# Mutating a minibinder against an Aha1-like protein

The target was the Activator of Hsp90 ATPase homolog 1-like protein from Atopostipes.

Target sequence: MMERNYSKDTKNAYQTLSTTIQANKEEVFFHLATTEGISSWFPQLSITKEKDAAFVLFDMGEDTFEKMSLVDYKTDDYIAFEWAAGKVEFQLEEVSEGTQLILKETLPLSFSAIPEDFTGWDVQMKNIKQVLETGTVGKVDPSEIKKVKETIKKNLFED

Starting binder sequence: MRRSSLRVPASKYNMALAYAAEFPDEGDEEEVLAKIENKLRSKGFSGRDIRIILRHARELLRRMR

Computed backbone of the complex, before any changes:
Amino acid sequence: MMERNYSKDTKNAYQTLSTTIQANKEEVFFHLATTEGISSWFPQLSITKEKDAAFVLFDMGEDTFEKMSLVDYKTDDYIAFEWAAGKVEFQLEEVSEGTQLILKETLPLSFSAIPEDFTGWDVQMKNIKQVLETGTVGKVDPSEIKKVKETIKKNLFED
Amino acid sequence: MRRSSLRVPASKYNMALAYAAEFPDEGDEEEVLAKIENKLRSKGFSGRDIRIILRHARELLRRMR
């Protein structure tokens, strides 16, 4: 079951997504921090190292890539990278049933696609859990995705 | 207003996912993609960004069916 929280201040919108995965922290971190692991749930992303820095690459097609800095990481605990005009942070905590995976995302309010991007990460969180527990991502449920997007818009933009 | 808020490179896949789910009917794939394109143009996205988003949306529509 996924827990969802949304908030904003004068400059940014925030989401926090939390789920428990029946896998150890080392395996969860591998799926977040390596090209091989990421390819199972978000194939357009990869990780590369250039000199003393690491980057997440988004494959845009036509032999072009968007490069996002890996902001910080601590093996098996935490990884964060630039994303769009903000950032995405993953935190891992050991729990009795496996690993609690917490995603925190920050986007500036000037970003015109906040509901869509937050919704996409909600789907990706479900895919990460399913890949780690079953070996593959599941079928996408459009009605659930629409409900999540409507919830985000209601919590952040309709008051 | 400046155009800078319309730069969404890495978010293009997430946008494609959310928009493809918005039009999950059993209609012709090209009709759904045209609706998505019109919505993106109304929001001021560039032709290049729209092309990338639609490529992903086509793939996602096929996986949603």
């Amino acid at each position: 079951m996924m827990e969802r929280n949304y908030s904003k201040d004068t400059k940014n919108a925030y989401q926090t997504l939390s789920t428990t995965i029946q896998a150890n922290k080392e395996e969860v971190f591998f799926h977040l921090a390596t090209t091989e692991g990421i390819s199972s749930w978000f194939p357009q992303l990869s990780i590369t190292k250039e000199k003393d820095a690491a980057f997440v690459l988004f494959d845009m097609g036509e032999d072009t890539f968007e490069k996002m800095s890996l902001v910080d990481y601590k093996t098996d605990d935490y990884i964060a990278f630039e994303w769009a005009a903000g950032k995405v942070e993953f935190q891992l905590e050991e729990v009795s049933e496996g690993t609690q995976l917490i995603l925190k995302e920050t986007l500036p309010l000037s970003f015109s696609a906040i509901p869509e991007d937050f919704t996409g990460w909600d789907v990706q969180m479900k895919n990460i859990k399913q890949v780690l527990e079953t070996g593959t991502v599941g079928k996408v449920d459009p009605s659930e995705i629409k409900k999540v997007k409507e919830t985000i818009k209601k919590n952040l933009f309709e008051d | 207003m400046r155009r800078s808020s319309l730069r969404v490179p890495a978010s293009k896949y997430n946008m494609a996912l959310a928009y493809a789910a918005e039009f999950p009917d059993e209609g012709d794939e090209e009709e759904v993609l045209a609706k998505i394109e019109n919505k993106l143009r109304s929001k001021g996205f560039s032709g290049r960004d729209i092309r990338i988003i639609l490529r992903h949306a086509r793939e996602l529509l096929r996986r949603m069916r």

Every structure and every change in binding described here came from prediction, not from measurement.

## 1. p.Asn14Phe

The mutant p.Asn14Phe ranked better than the starting binder. In the binder's first helix, Asn14 had hydrogen-bonded to target Asp117 and rested against Gly120. Phenylalanine gave up the hydrogen bonding but kept both neighbours, and it also reached target Phe42, Trp83, Trp121 and Gln124.

Filling this aromatic pocket probably outweighed the lost polar contacts, which included a salt bridge from binder Arg7 to target Glu66. The mutant became the parent sequence, the basis for further mutations.

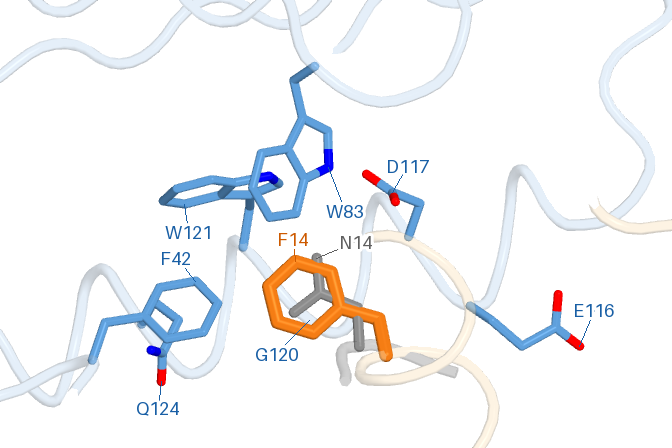
The p.Asn14Phe site, with the old side chain in gray, the new one in orange, and target residues including Phe42, Trp83 and Trp121 in blue. Each close-up shows one of several predicted models, with close polar atoms joined by dashes; some don't hold up in repeat predictions, and the text doesn't count them.

## 2. p.Phe14Tyr/p.Met64Tyr

With p.Phe14Tyr/p.Met64Tyr, the modelled interaction got weaker, and the parent sequence was kept. Binder Tyr14 touched the same pocket residues as phenylalanine, while Tyr64, in the third helix, lay against target Val140 and Pro142 as methionine had. These unchanged contacts neither explained the decline nor pointed to one mutation.

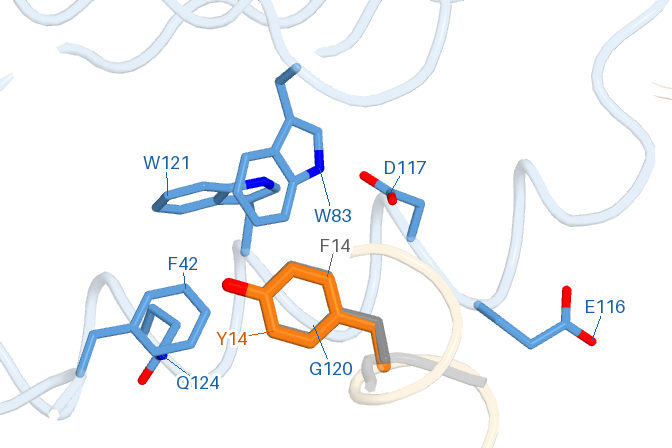
The p.Phe14Tyr mutation among target Phe42, Trp83, Trp121 and Gln124.

## 3. p.Phe14Tyr/p.Arg55Ile

The pair p.Phe14Tyr/p.Arg55Ile ranked worse than the parent sequence. Binder Tyr14 again kept the pocket contacts. In the third helix, Arg55 had hydrogen-bonded to the backbone of target Met60, whereas isoleucine, whose side chain cannot form such a bond, found no lasting partner. Either that loss or the added tyrosine hydroxyl could have been responsible.

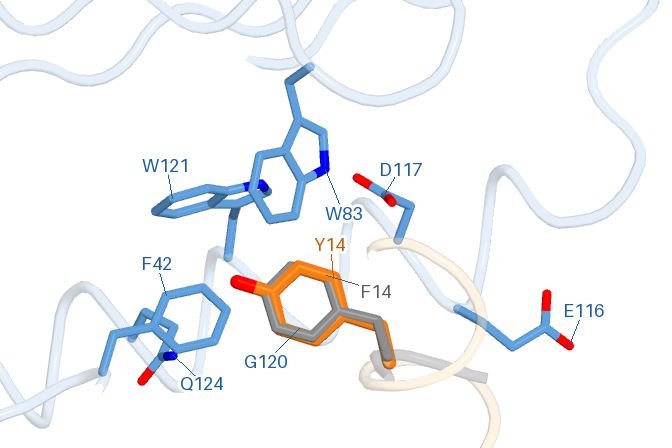
The p.Phe14Tyr site with target Phe42, Trp83, Asp117 and Trp121.

## 4. p.Ser5Tyr

The ranking stayed about the same after p.Ser5Tyr, which was not carried forward. Ser5, in the binder's N-terminal loop, had only grazed target Ser112, and tyrosine made no consistent contact. A large ring seemed to offer little without a surface to settle on.

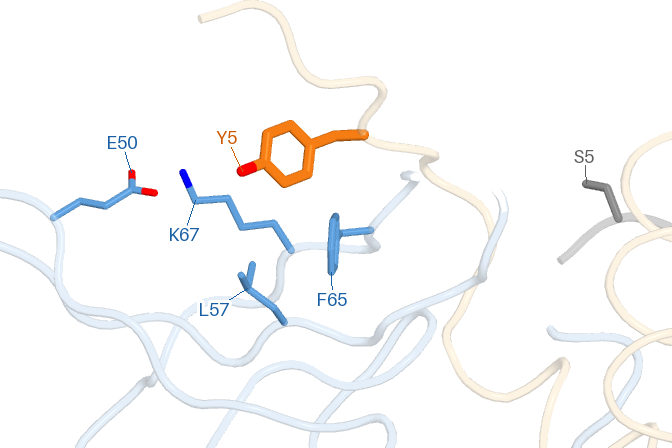
The p.Ser5Tyr site, with the old binder laid onto the new pose and target Glu50, Leu57, Phe65 and Lys67 drawn.

## 5. p.Phe14Tyr

On its own, p.Phe14Tyr weakened the modelled interaction, so the binder kept Phe14. The ring retained its pocket neighbours and even added a hydrogen bond to target Gln124. Burying a hydroxyl means stripping water from it, and the new bond may not have repaid that cost. This mutation could therefore have contributed to the declines in mutants 2 and 3, leaving the effects of its companions unresolved.

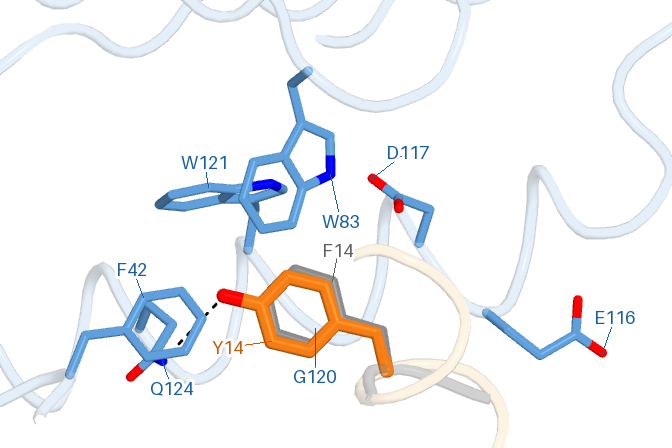
The p.Phe14Tyr mutation beside target Gln124, Phe42, Trp83 and Trp121.

## 6. p.Ser11Ala/p.Tyr13Ser

The mutant p.Ser11Ala/p.Tyr13Ser ranked far worse than the parent sequence. Both positions lay in the binder's first helix. Ala11 touched target Phe111 but lacked the hydroxyl through which serine had bonded to Asp117. Binder Tyr13 had spanned target Phe42, Gln44 and Phe58, of which the small serine reached only Phe58.

A new contact between binder Ile52 and target Met60 evidently did not compensate. Because the hydrogen bond and the aromatic packing were lost together, their costs could not be separated.

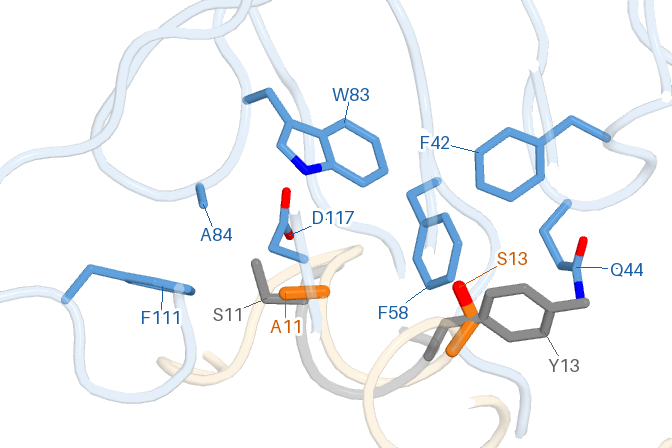
The p.Ser11Ala/p.Tyr13Ser sites with target Phe42, Gln44, Phe58, Phe111 and Asp117.

## 7. p.Arg51Glu

Reversing a charge with p.Arg51Glu left the modelled interaction essentially unchanged, and the parent sequence stood. Arg51, in the binder's third helix, had formed a salt bridge with target Glu62, while glutamate had no stable partner. The bridge apparently contributed little, as is common when water competes for both charges.

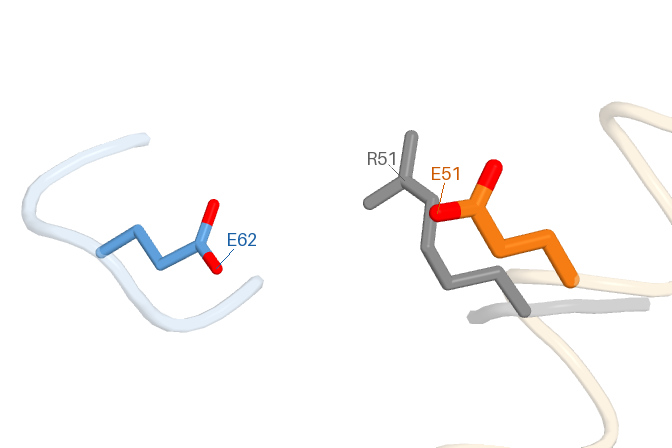
The p.Arg51Glu mutation and target Glu62.

## 8. p.Val8Thr

The mutant p.Val8Thr ranked about level with the parent sequence and was not adopted. In the binder's loop, Val8 had leaned on target Ala84. Threonine, similar in shape but polar, kept that contact and added target Glu66, suggesting that this position did not require a purely hydrocarbon side chain.

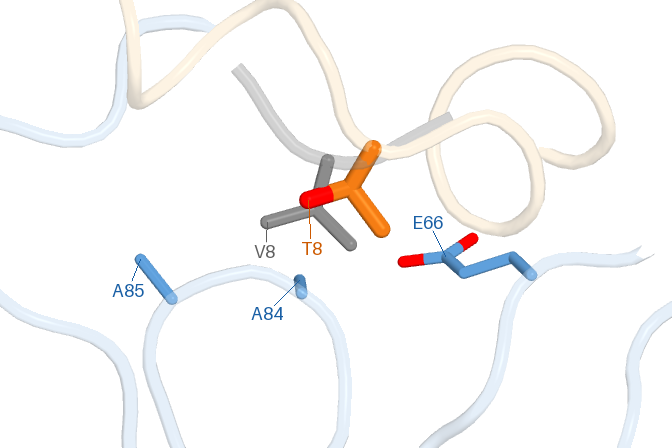
The p.Val8Thr site with target Glu66, Ala84 and Ala85.

## 9. p.Ala10Tyr/p.Leu17Ala

The modelled interaction became far weaker with p.Ala10Tyr/p.Leu17Ala. In the parent sequence, loop residue Ala10 sat against target Phe58 and Trp83, and the binder's first-helix Leu17 against target Val123 and Ile145. The mutant could not be placed reliably on the target, so its contacts were unknown. Tyrosine may have crowded a tight space, alanine may have left a hydrophobic patch uncovered, or both. Neither was kept.

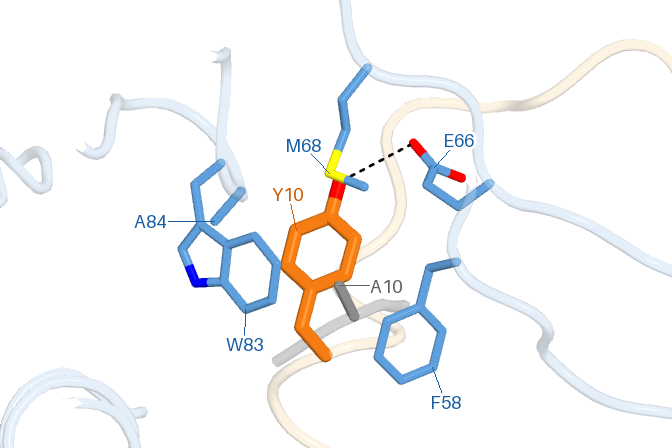
The p.Ala10Tyr mutation with target Phe58, Glu66, Met68 and Trp83.

## 10. p.Val8Ile

The mutation p.Val8Ile made no appreciable difference to the ranking, and valine stayed. The contact between binder Val8 and target Ala84 gave way to a glancing touch on target Glu66. The extra carbon seemed to find nothing useful to fill.

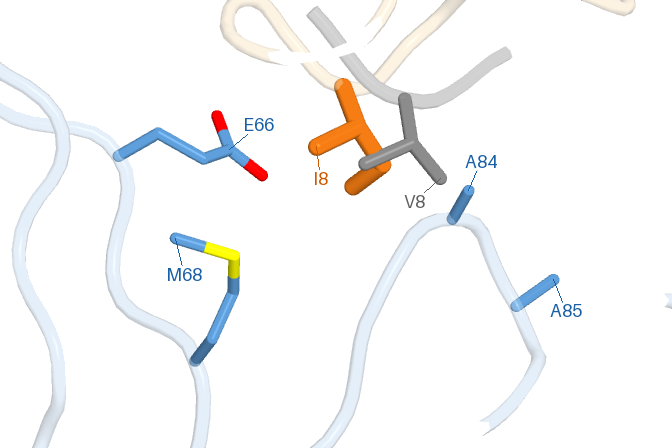
The p.Val8Ile site with target Glu66, Met68, Ala84 and Ala85.

## 11. p.Ala10Gly/p.Arg63Glu

The mutant p.Ala10Gly/p.Arg63Glu ranked far better and became the parent sequence, with Phe14 retained. Binder position 10 traded its packing against target Phe58 and Trp83 for a hydrogen bond from its backbone to target Glu66. Next door, binder Pro9 left target Met60, settled against Met68 and Ala84, and formed a backbone-to-backbone hydrogen bond with Ala84. Binder Val8 lost its own contact with that alanine.

Glycine takes little room and allows unusual backbone angles, which may have let the loop seat more closely. Position 63, in the binder's third helix, only brushed target Val140 before and after. The loop thus offered the more visible explanation, but the charge reversal could have acted at a distance, and neither mutation was tested alone.

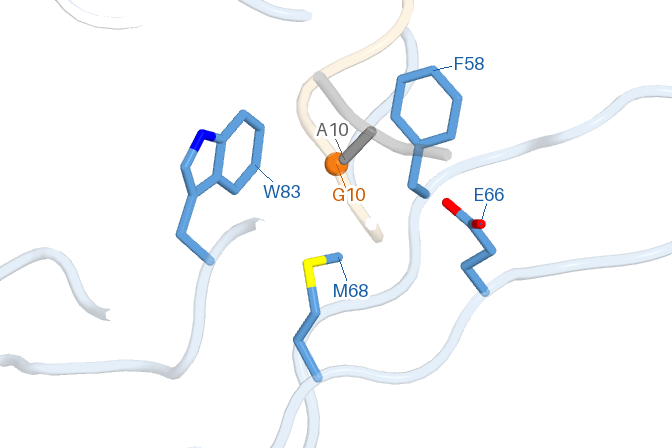
The p.Ala10Gly site with target Phe58, Glu66, Met68 and Trp83.

## 12. p.Ser11Thr/p.Met15Val

Against the new parent sequence, p.Ser11Thr/p.Met15Val ranked worse. Binder Thr11 preserved the hydrogen bond to target Asp117 and added packing there and on Phe111. Binder Val15 touched target Glu116, whereas methionine had touched Ala113.

Elsewhere, binder Pro9 lost its backbone bond to target Ala84, and binder Lys12 and Tyr13 lost target Phe58 and Gln44, respectively. Both new side chains branch close to the backbone, which helices tolerate poorly, so either may have disturbed the first helix's fit.

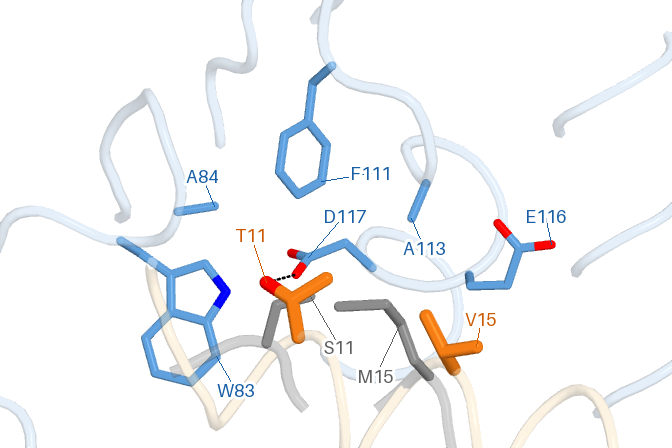
The p.Ser11Thr/p.Met15Val sites with target Phe111, Ala113, Glu116 and Asp117.

## 13. p.Ala18Val

The modelled interaction got weaker with p.Ala18Val. In the binder's first helix, Ala18 had touched target Glu116, and valine also reached Thr119 and Lys149. Binder Pro9, Ser11 and Met15 gained contacts too. However, binder Pro9 lost its packing and backbone bond with target Ala84, and binder Gly10 its bond to target Glu66. The added bulk may have shifted the binder, exchanging well-placed hydrogen bonds for less useful packing.

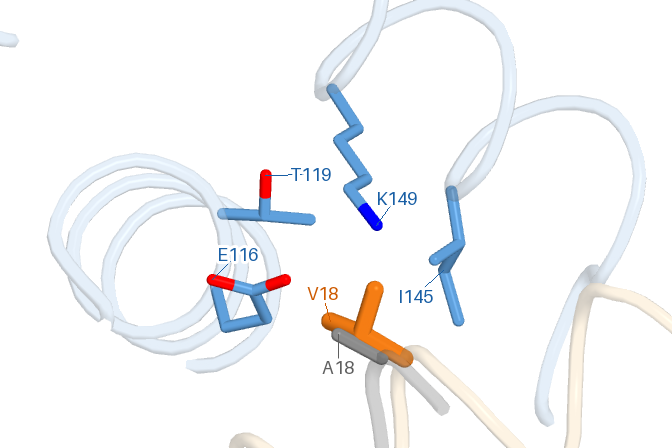
The p.Ala18Val mutation with target Glu116, Thr119, Ile145 and Lys149.

## 14. p.Arg7Leu

The mutant p.Arg7Leu ranked below the parent sequence. Binder Arg7 had skimmed target Ala84, while leucine made equally light contact with target Phe111, Ser112 and Ala113. Further along the loop, binder Val8 switched from target Phe111 to Ala84. Binder Pro9 moved from target Met68 to Phe58 and Met60, losing its backbone bond to Ala84. A residue with little direct contact thus seemed able to influence how its neighbours sat.

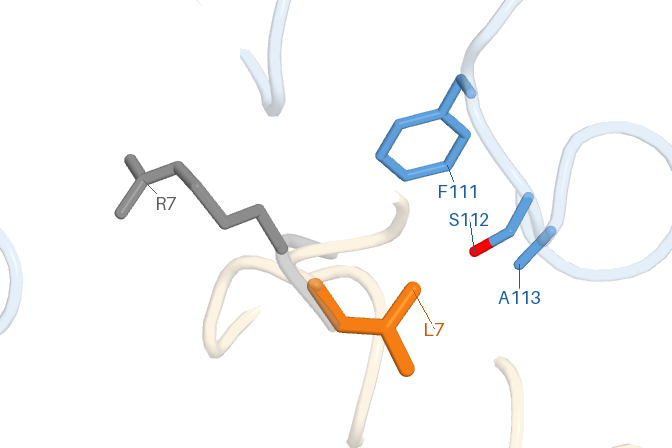
The p.Arg7Leu site, with the old binder laid onto the new pose and target Phe111, Ser112 and Ala113 drawn.

## 15. p.Arg3Ala/p.Tyr13Leu

Combining p.Arg3Ala/p.Tyr13Leu gave a weaker modelled interaction. Binder loop position 3 had no persistent target contact with either side chain. At position 13, leucine only grazed target Phe42, Gln44 and Phe58, where tyrosine had packed. Binder Pro9 also parted from target Ala84, and binder Lys12 from target Phe58. Loss of the ring was the likelier cause, though this pair alone could not establish that.

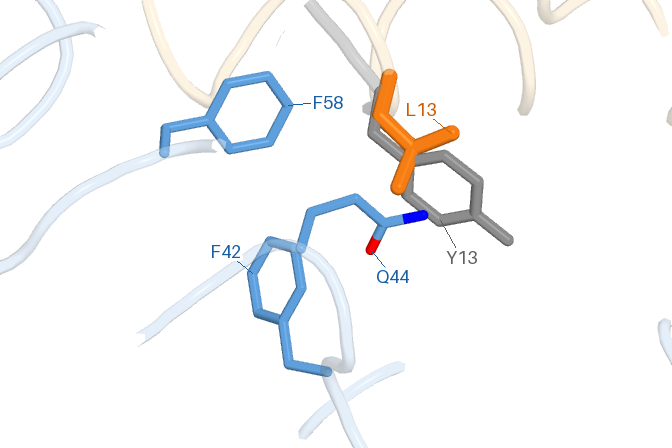
The p.Tyr13Leu mutation with target Phe42, Gln44 and Phe58.

## 16. p.Val8Lys

With p.Val8Lys, the binder ranked worse. Its Val8 had rested on target Phe111, whereas lysine lay against target Ala84 and Glu66 and formed a salt bridge with the latter. Binder Leu6 took over the Phe111 contact, and binder Pro9 slid from target Met68 and Ala84 to Phe58 and Met60, losing its backbone bond. The salt bridge apparently came at the price of a better loop arrangement.

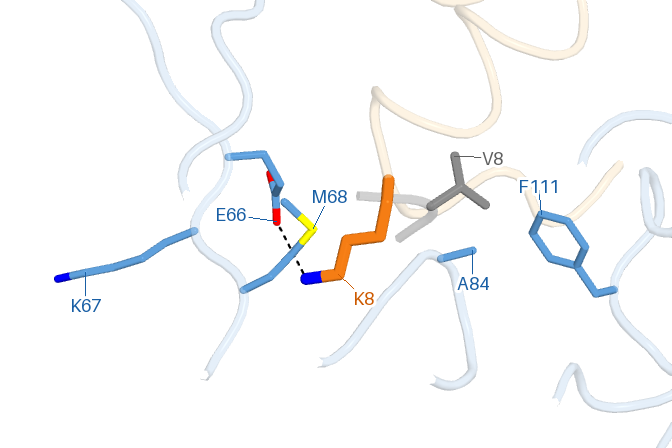
The p.Val8Lys site with target Glu66, Met68, Ala84 and Phe111.

## 17. p.Tyr13Leu

Tested alone, p.Tyr13Leu made the modelled interaction weaker. Binder Leu13 still packed against target Phe42 and Phe58 but missed Gln44. Binder Pro9 lost its backbone bond to target Ala84, binder Lys12 lost target Phe58, and binder Asp49 was close to the like-charged target Glu66. Hydrophobicity alone seemed insufficient here, perhaps because tyrosine's long, flat side chain covered more of the surface.

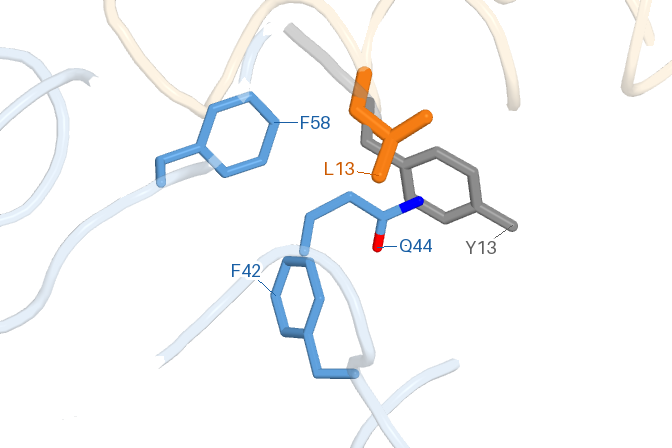
The p.Tyr13Leu site beside target Phe42, Gln44 and Phe58.

## The final design and what the predictions favored

The best design was mutant 11, carrying p.Ala10Gly/p.Asn14Phe/p.Arg63Glu, and it ranked far better than the starting binder.

Final binder sequence: MRRSSLRVPGSKYFMALAYAAEFPDEGDEEEVLAKIENKLRSKGFSGRDIRIILRHARELLREMR

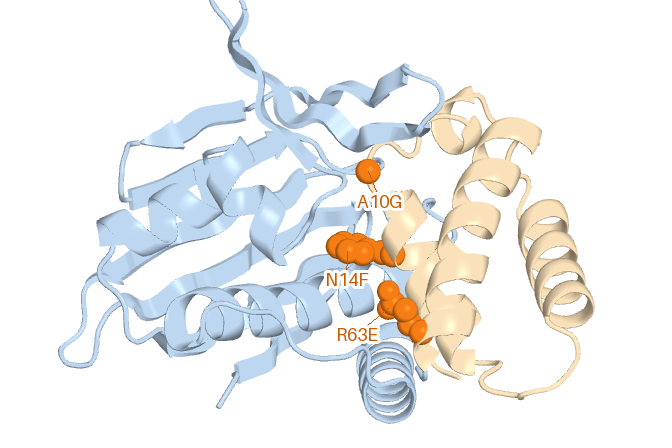
The whole final complex, with the target in pale blue, the binder in pale orange, and side chains that differ from the start as orange spheres.

The predictions favored an interface built around the binder's first helix. Position 14 did best with phenylalanine, in the pocket lined by target Phe42, Trp83 and Trp121, and position 13 with tyrosine, across target Phe42, Gln44 and Phe58. Position 18 preferred a small alanine to valine. Binder Ser11, bonded to target Asp117, and binder Leu17, against target Val123 and Ile145, also looked worth keeping, although each was changed only alongside another mutation.

In the preceding loop, the favored arrangement had the backbones of binder Pro9 and Gly10 bonded to target Ala84 and Glu66, respectively. It appeared when Gly10 and Glu63 entered the binder together. Every later mutant lost the Ala84 bond and ranked worse, which suggested its importance without proving it.

The predictions argued against a ring hydroxyl at binder position 14, leucine at 7 or 13, lysine at 8 and valine at 18. Extra packing or a new salt bridge brought no predicted benefit when the loop's backbone bonding was lost in exchange.